Interviewer: How does a small helical binder cover a greasy patch of phenylalanines and isoleucines while satisfying the charges and exposed backbone around it? That is the problem posed by this DUF1254 domain-containing protein from Desulforapulum autotrophicum.

The target sequence is: MPSSIAIFFNAVKIDAFGKLCHHKKPTTIEKQNVVRMNRDTLYSNGVFDFDAAPLTINMPDPGQRFMSLQVIFQDHYTVDVVYAPGLQAYTREKVGTRYAYHIFRTLADPQNLDDLKAANTLQDAIKVE

The starting 69-residue minibinder is: DNLSYKEKMDIVERIFNQIYDKYHGHLTDKHIIEFRAEVIKKIPNVSDKQVETFVGLFKIGRTIVYNFQ

In silico complex, binder last:
């Protein structure tokens, strides 16, 4: 079972329809032959219903930090990836299906609390309209 | 028999995982039919609208499985 499935279902369980839910804490690396990393991925995700409303996403300027949006569609095959900064628009007509899952990845250094706070500020700056 | 939204989603996730395991992650359109039947069976008084929402989530899950495994 891919870990992306667990992340998806966790988002929909907290009622992430028409809004983003930000996961601001780094994933703890278990001590099981895992090298301690200076980078971790912070997720923000939600499912959007394009029969209810179109969607505009505005990603902030992350500076040198990696931030991406991945859009996962209902058609079995299609995933789009876009990188911050920028504005993306989605409509029922453009998307072709009722729902899509939007997942944002924001890199942070889990060993640096100031860096983590900066990453959390960027997560909060993602605009969903 | 008034399940909360979270309780319904726990059931939906469990059904998805069972179908995933049964077919070794090889999900096809006929598994949408199986998923729908299991949702109706296991979630009391589920509306047709709710069923279509859960089917939409199954299809997203299938796209995830295809692209990330």
């Amino acid at each position: 079972m891919p870990s992306s499935i667990a992340i998806f279902f966790n988002a929909v369980k907290i009622d992430a329809f028409g809004k983003l839910c930000h996961h601001k804490k780094p994933t703890t690396i278990e001590k099981q032959n895992v090298v301690r990393m200076n980078r971790d991925t912070l997720y923000s995700n939600g499912v959007f219903d394009f029969d209810a409303a179109p969607l505009t996403i505005n990603m902030p300027d992350p500076g040198q930090r990696f931030m991406s949006l991945q859009v996962i569609f209902q058609d079995h095959y299609t995933v789009d990836v876009v990188y911050a900064p920028g504005l993306q628009a989605y409509t029922r007509e453009k998307v072709g299906t009722r729902y899509a899952y939007h997942i944002f990845r924001t890199l942070a250094d889990p060993q640096n609390l100031d860096d983590l706070k900066a990453a959390n500020t960027l997560q909060d700056a993602i605009k969903v309209e | 028999d008034n399940l909360s939204y979270k309780e319904k989603m726990d059931i939906v996730e469990r059904i998805f995982n069972q179908i995933y395991d049964k077919y070794h992650g090889h999900l096809t359109d006929k598994h949408i039919i199986e998923f729908r039947a299991e949702v109706i069976k296991k979630i009391p008084n589920v509306s047709d609208k709710q069923v279509e929402t859960f089917v939409g989530l199954f299809k997203i899950g299938r796209t995830i499985v295809y692209n990330f495994q």

Designer: Binder helix 1 lies against target F9, V12 and K13. Helix 3 covers target I5, F8 and I72 and hydrogen-bonds to the backbone around target H76. All structures and binding effects here are computed predictions, not experimental findings. Each candidate is compared with its parent, the best design so far.

Interviewer: What do K6->L, E13->T, K59->R and V65->P do?

Designer: The candidate is predicted to bind far worse. It has no reliable pose, but threonine cannot keep E13's salt bridge to target K13, and proline probably distorts helix 3 where V65 meets target I5.

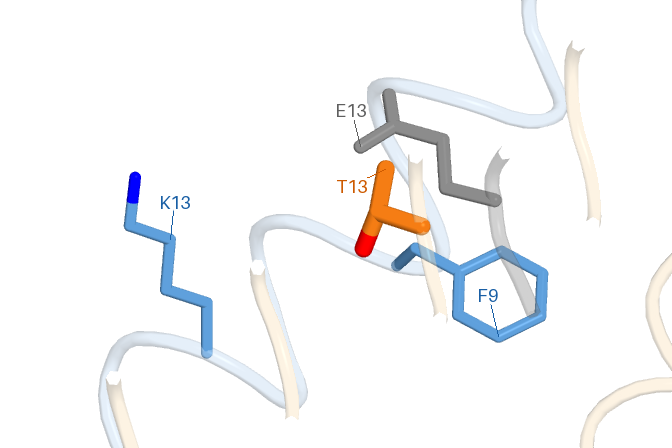
E13->T beside target F9 and K13, with the old side chain gray, the new one orange and target residues blue. Here and below, any dashes link polar atoms that lie close in one sampled model; a bond that most other predictions lack is treated as absent in the text.

Interviewer: And I64->F with F68->H?

Designer: Predicted affinity falls sharply. F64 loses target I5 and reaches I7 and I103, while H68 hydrogen-bonds to target Q70 instead of resting against it. A rigid ring may fit poorly at 64, though neither substitution is isolated.

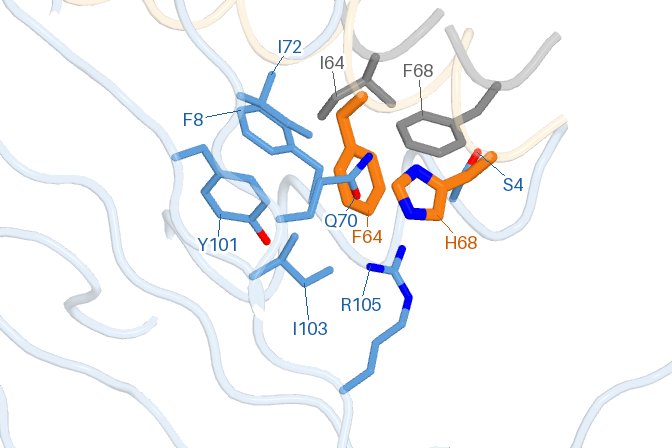
I64->F and F68->H among target F8, Q70, I72 and I103.

Interviewer: What about M9->L and K59->A?

Designer: This ranks far lower. A59 still touches target Q74, but L9 loses target F9, and binder Y5 loses its hydrogen bond to target V12. Methionine's reach may help seat helix 1.

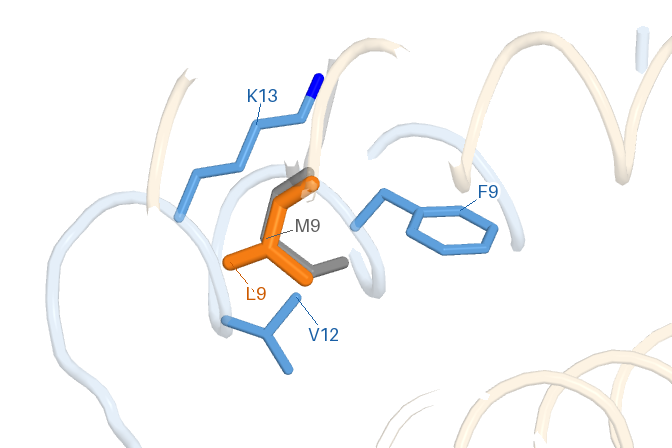
M9->L beside target F9, V12 and K13.

Interviewer: How do Y23->R and N67->H fare?

Designer: They are expected to enhance affinity, and both carry forward. Loop residue 23 stays off the target, and H67, like asparagine, bonds to the target's Y77 backbone and touches V79, so local contacts don't explain it. Elsewhere, binder L27 gains a backbone hydrogen bond to target Y77, and binder E52 and K59 form salt bridges with target R98 and D75, respectively, which may help.

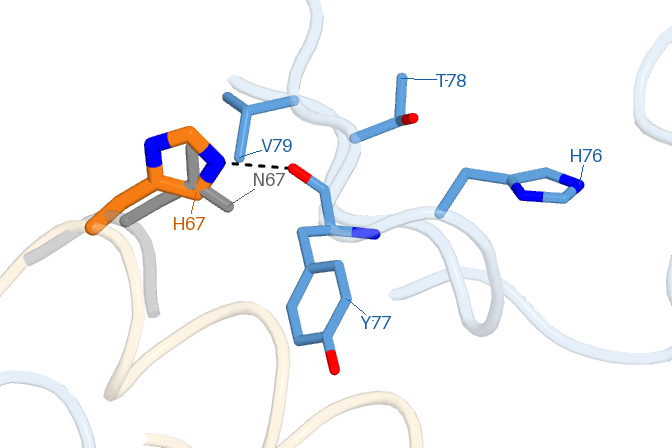
N67->H beside target H76, Y77, T78 and V79.

Interviewer: On that parent, what about F16->V, L27->S, T63->V and Y66->W?

Designer: The set is computed to be strongly unfavorable, with no dependable pose. Valine lacks the hydroxyl that T63 offers to the target's F73 backbone, and shrinking F16 probably uncovers target I5 and F9.

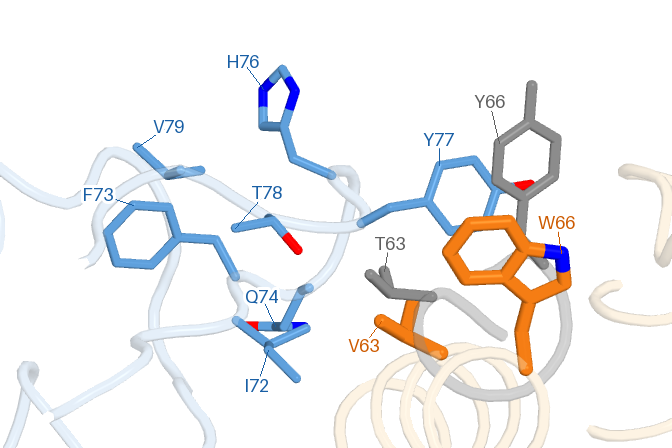
T63->V and Y66->W near target I72, F73, H76 and Y77.

Interviewer: Take L27->I, R62->A, T63->I and F68->Y.

Designer: Predicted affinity falls steeply. I27 keeps its backbone bond and Y68 adds a hydrogen bond to target Q70, but A62 leaves target Y77 and I63 loses the bond to target F73. Greasy contact may be a poor replacement for threonine's hydroxyl.

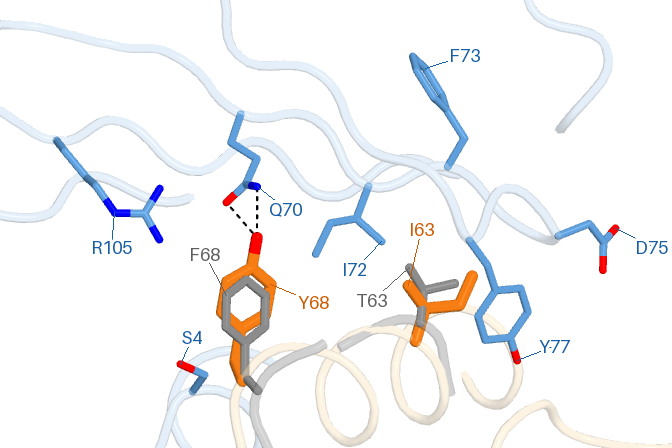
T63->I and F68->Y near target Q70, I72, F73 and Y77.

Interviewer: What follows from K59->L, I60->E, I64->Y and Y66->F?

Designer: The candidate ranks far lower, and its placement is uncertain. I60 normally nestles against target F8, Y99 and Y101, where burying a carboxylate is probably costly. Leucine also removes the charge paired with target D75.

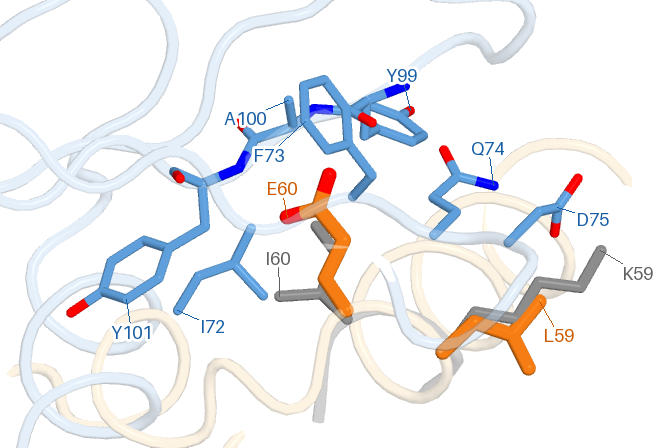
I60->E and K59->L, laid onto the parent's pose, near target Q74, D75, Y99 and Y101.

Interviewer: And H31->S, Q50->E, I64->M and Y66->H?

Designer: These are expected to reduce affinity. Positions 31 and 50 make no lasting contact, M64 keeps isoleucine's neighbors, and H66 adds target H76 alongside Y77. The cost may lie elsewhere, as binder L27 and K59 lose their links to target Y77 and D75.

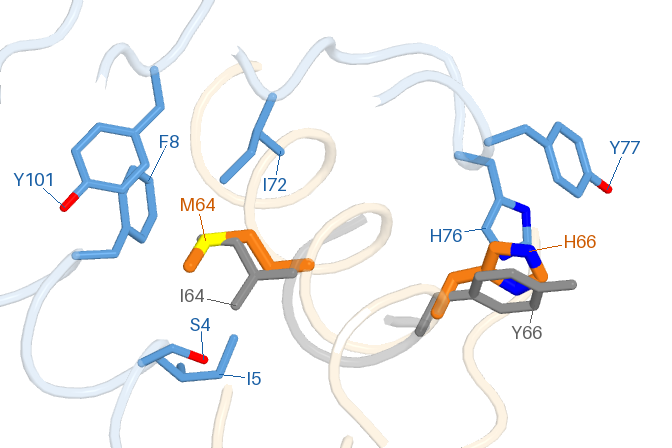
I64->M and Y66->H among target I5, F8, H76 and Y77.

Interviewer: How about K6->N, R23->H, Y66->K and H67->N?

Designer: That is predicted to bind much worse. Positions 6 and 23 hardly engage the target, and K66 still touches target Y77. However, N67 lacks histidine's hydrogen bond to that residue, and binder L27's goes too, suggesting a loosened hold on the loop.

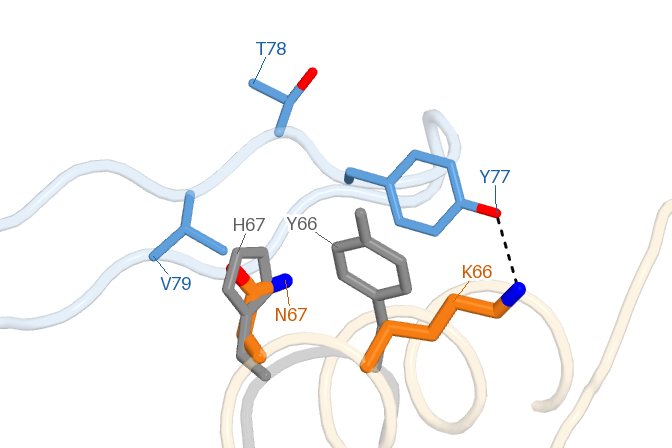
H67->N and Y66->K beside target Y77, T78 and V79.

Interviewer: What do T53->L and G61->L give?

Designer: The pair ranks lower. L61 reaches target I5, F8 and F9, where glycine offers almost nothing, and L53 adds target F17 but gives up a hydrogen bond to target Y99. The polar links from binder L27 and K59 also disappear, perhaps outweighing the added packing.

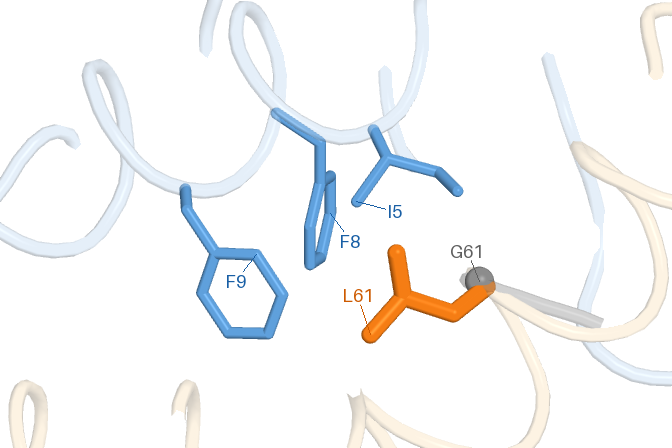
G61->L against target I5, F8 and F9.

Interviewer: Consider F16->M, K59->Q, I64->V and F68->T.

Designer: Predicted affinity falls a long way, and no clear pose emerges. Trimming F16 and I64 plausibly thins the packing around target I5, while glutamine cannot form K59's salt bridge with target D75.

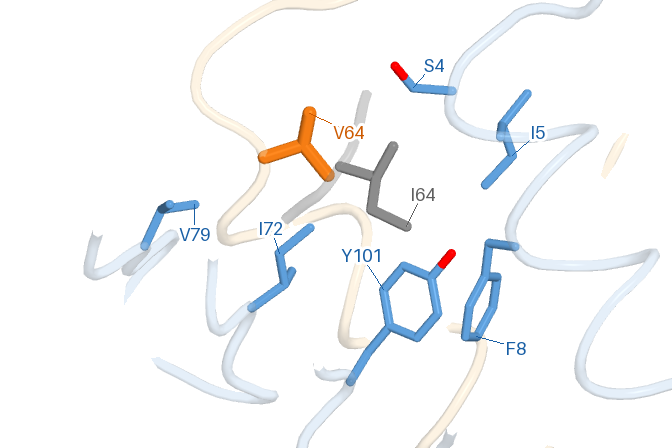
I64->V, laid onto the parent's pose, among target I5, F8, I72 and Y101.

Interviewer: What about Y20->L, K49->S, K59->E and Y66->R?

Designer: They are computed to be unfavorable. Positions 20 and 49 remain out of steady contact, and R66 touches target H76 as well as Y77. E59 hydrogen-bonds to target Q74 but loses the bridge to D75, which probably repels it.

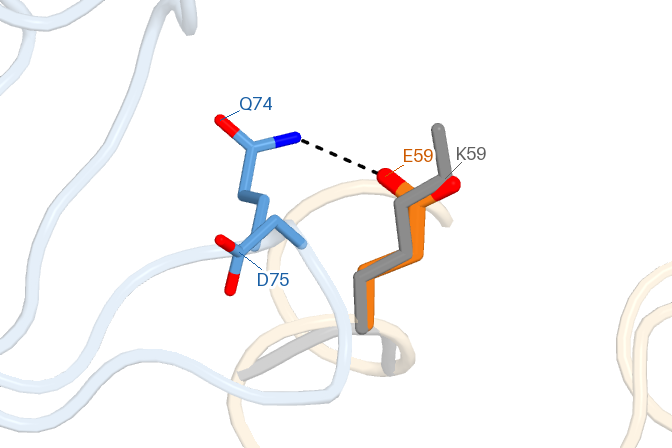
K59->E beside target Q74 and D75.

Interviewer: And T63->L with Q69->V?

Designer: The candidate is predicted to bind far worse. V69 gains a contact with target P2, while L63 stays against the target loop without bonding to its F73 backbone. The missing hydroxyl is again a likely cause.

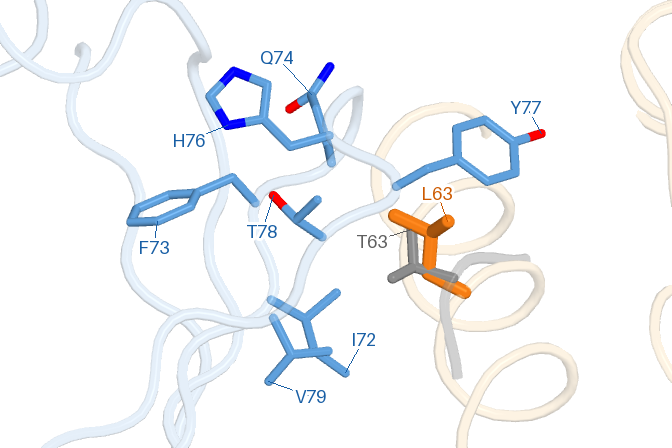
T63->L among target I72, F73, Q74, H76 and Y77.

Interviewer: How do Y5->S, L57->M, K59->F and H67->E do?

Designer: They are expected to reduce affinity greatly. Without a trustworthy pose, I can only infer why: serine is too small to cover target V12 and K13 as Y5 does, and phenylalanine cannot pair with the charge of target D75.

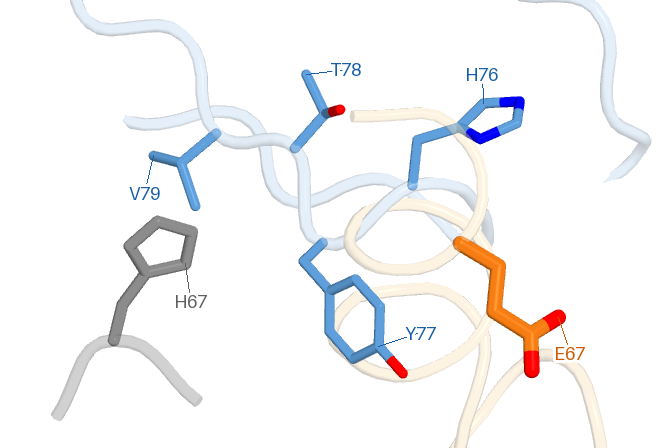
H67->E, laid onto the parent's pose, beside target H76, Y77 and V79.

Interviewer: What happens with Y5->M and R62->M?

Designer: This ranks much lower. M5 loses tyrosine's packing and its bond to the target's V12 backbone, while M62 shifts from target Y77 to H76. Binder M9 also leaves target F9, so helix 1 may have lost an anchor.

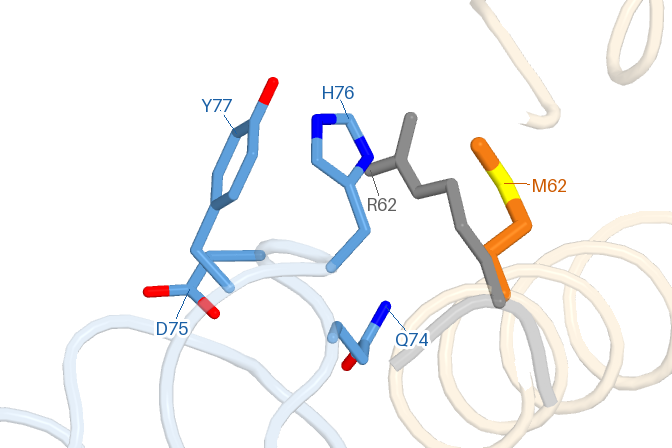
R62->M near target Q74, D75, H76 and Y77.

Interviewer: And K59->R, I60->T, V65->I and F68->K?

Designer: The combination is computed to be highly unfavorable, leaving the pose unresolved. Arginine keeps the charge and I65 stays greasy, so suspicion falls on polar T60 facing target F8 and Y101, or on losing F68's ring against target Q70.

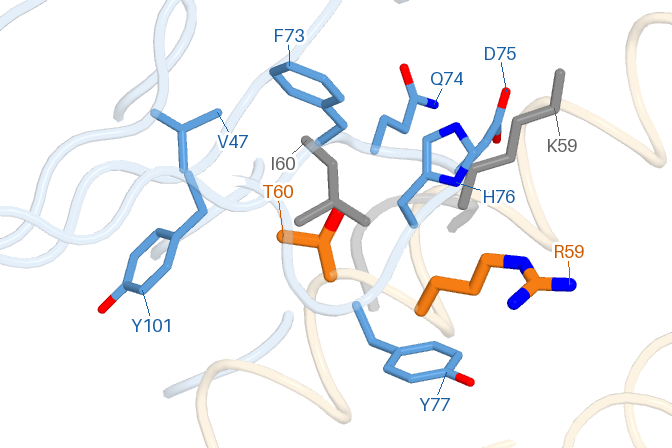
I60->T and K59->R near target V47, Q74, D75 and Y101.

Interviewer: Take L27->S, E52->D, R62->Y and Q69->F.

Designer: Predicted affinity falls heavily. S27 and Y62 both lose target Y77, and D52 loses the salt bridge to target R98, perhaps because aspartate is shorter. F69's new contact with target P2 apparently cannot compensate.

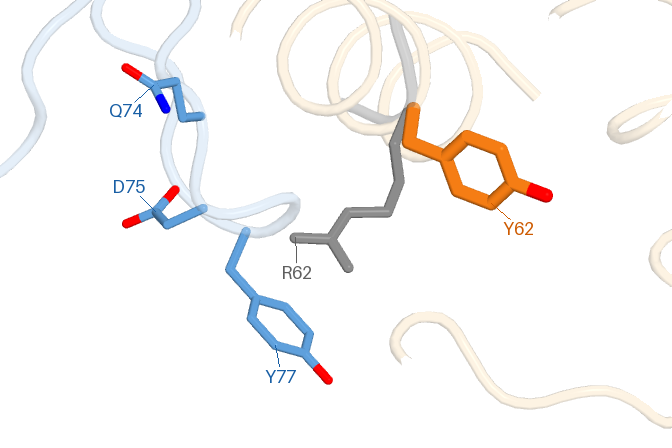
R62->Y near target Q74, D75 and Y77.

Interviewer: What about T53->L, G56->A, G61->L and I64->M?

Designer: This candidate is predicted to bind better and becomes the parent. L53 trades its hydrogen bond for contact with target F17, A56 settles against target Y99, which glycine only grazes, and L61 covers target I5, F8 and F9. M64 keeps the same neighbors. Binder L27's backbone bond moves to target H76, and the salt bridges from binder E52 and K59 go.

The leucine pair alone ranks lower on the same parent, so A56, M64 or both make the difference. Alanine may steady the helix, and flexible methionine may accommodate L61, although M64 also appears in a lower-ranked candidate.

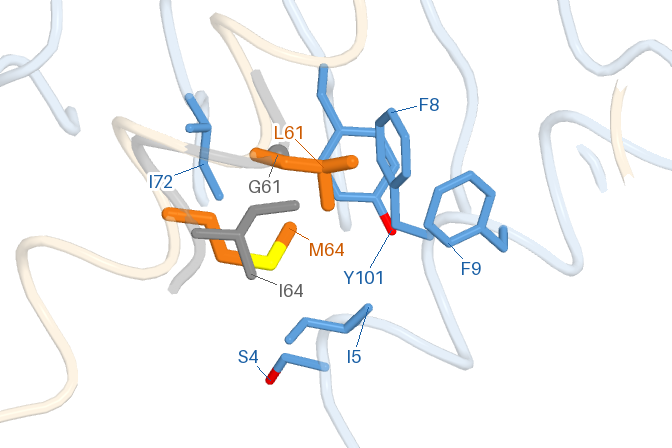
I64->M and G61->L among target I5, F8, F9, I72 and Y101.

Interviewer: Which design is best overall?

Designer: That one, which ranks far higher than the start and has a confidently predicted interface. It carries Y23->R, T53->L, G56->A, G61->L, I64->M and N67->H.

Its sequence is: DNLSYKEKMDIVERIFNQIYDKRHGHLTDKHIIEFRAEVIKKIPNVSDKQVELFVALFKILRTMVYHFQ

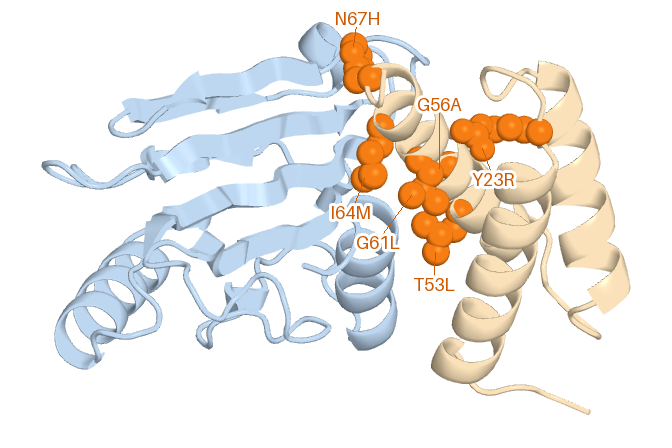
The final complex, with the target pale blue, the binder pale orange and side chains that differ from the start as orange spheres.

Interviewer: So what does this target want from a binder?

Designer: The predictions favor a continuous, nonaromatic hydrophobic face on helix 3. Binder L53, A56, L57, I60, L61 and M64 together cover target I5, F8, F17, I72, Y99 and Y101. Beside that face, they favor hydrogen bonds to the target's backbone, from a small hydroxyl-bearing residue at binder 63 and histidine at 67. On helix 1, they favor keeping aromatic Y5 and F16, flexible M9, and acidic D10 and E13, the last two facing target K13.

Candidates rank lower with polar residues at binder 60, aromatics at 64, purely greasy residues at 63, proline in helix 3, or replacements for Y5, K59, R62, Y66 or F68. Those substitutions all come in groups, so each warning is an inference. The salt bridges to target D75 and R98 appear dispensable when packing improves, but added bulk is favored only with suitable neighbors.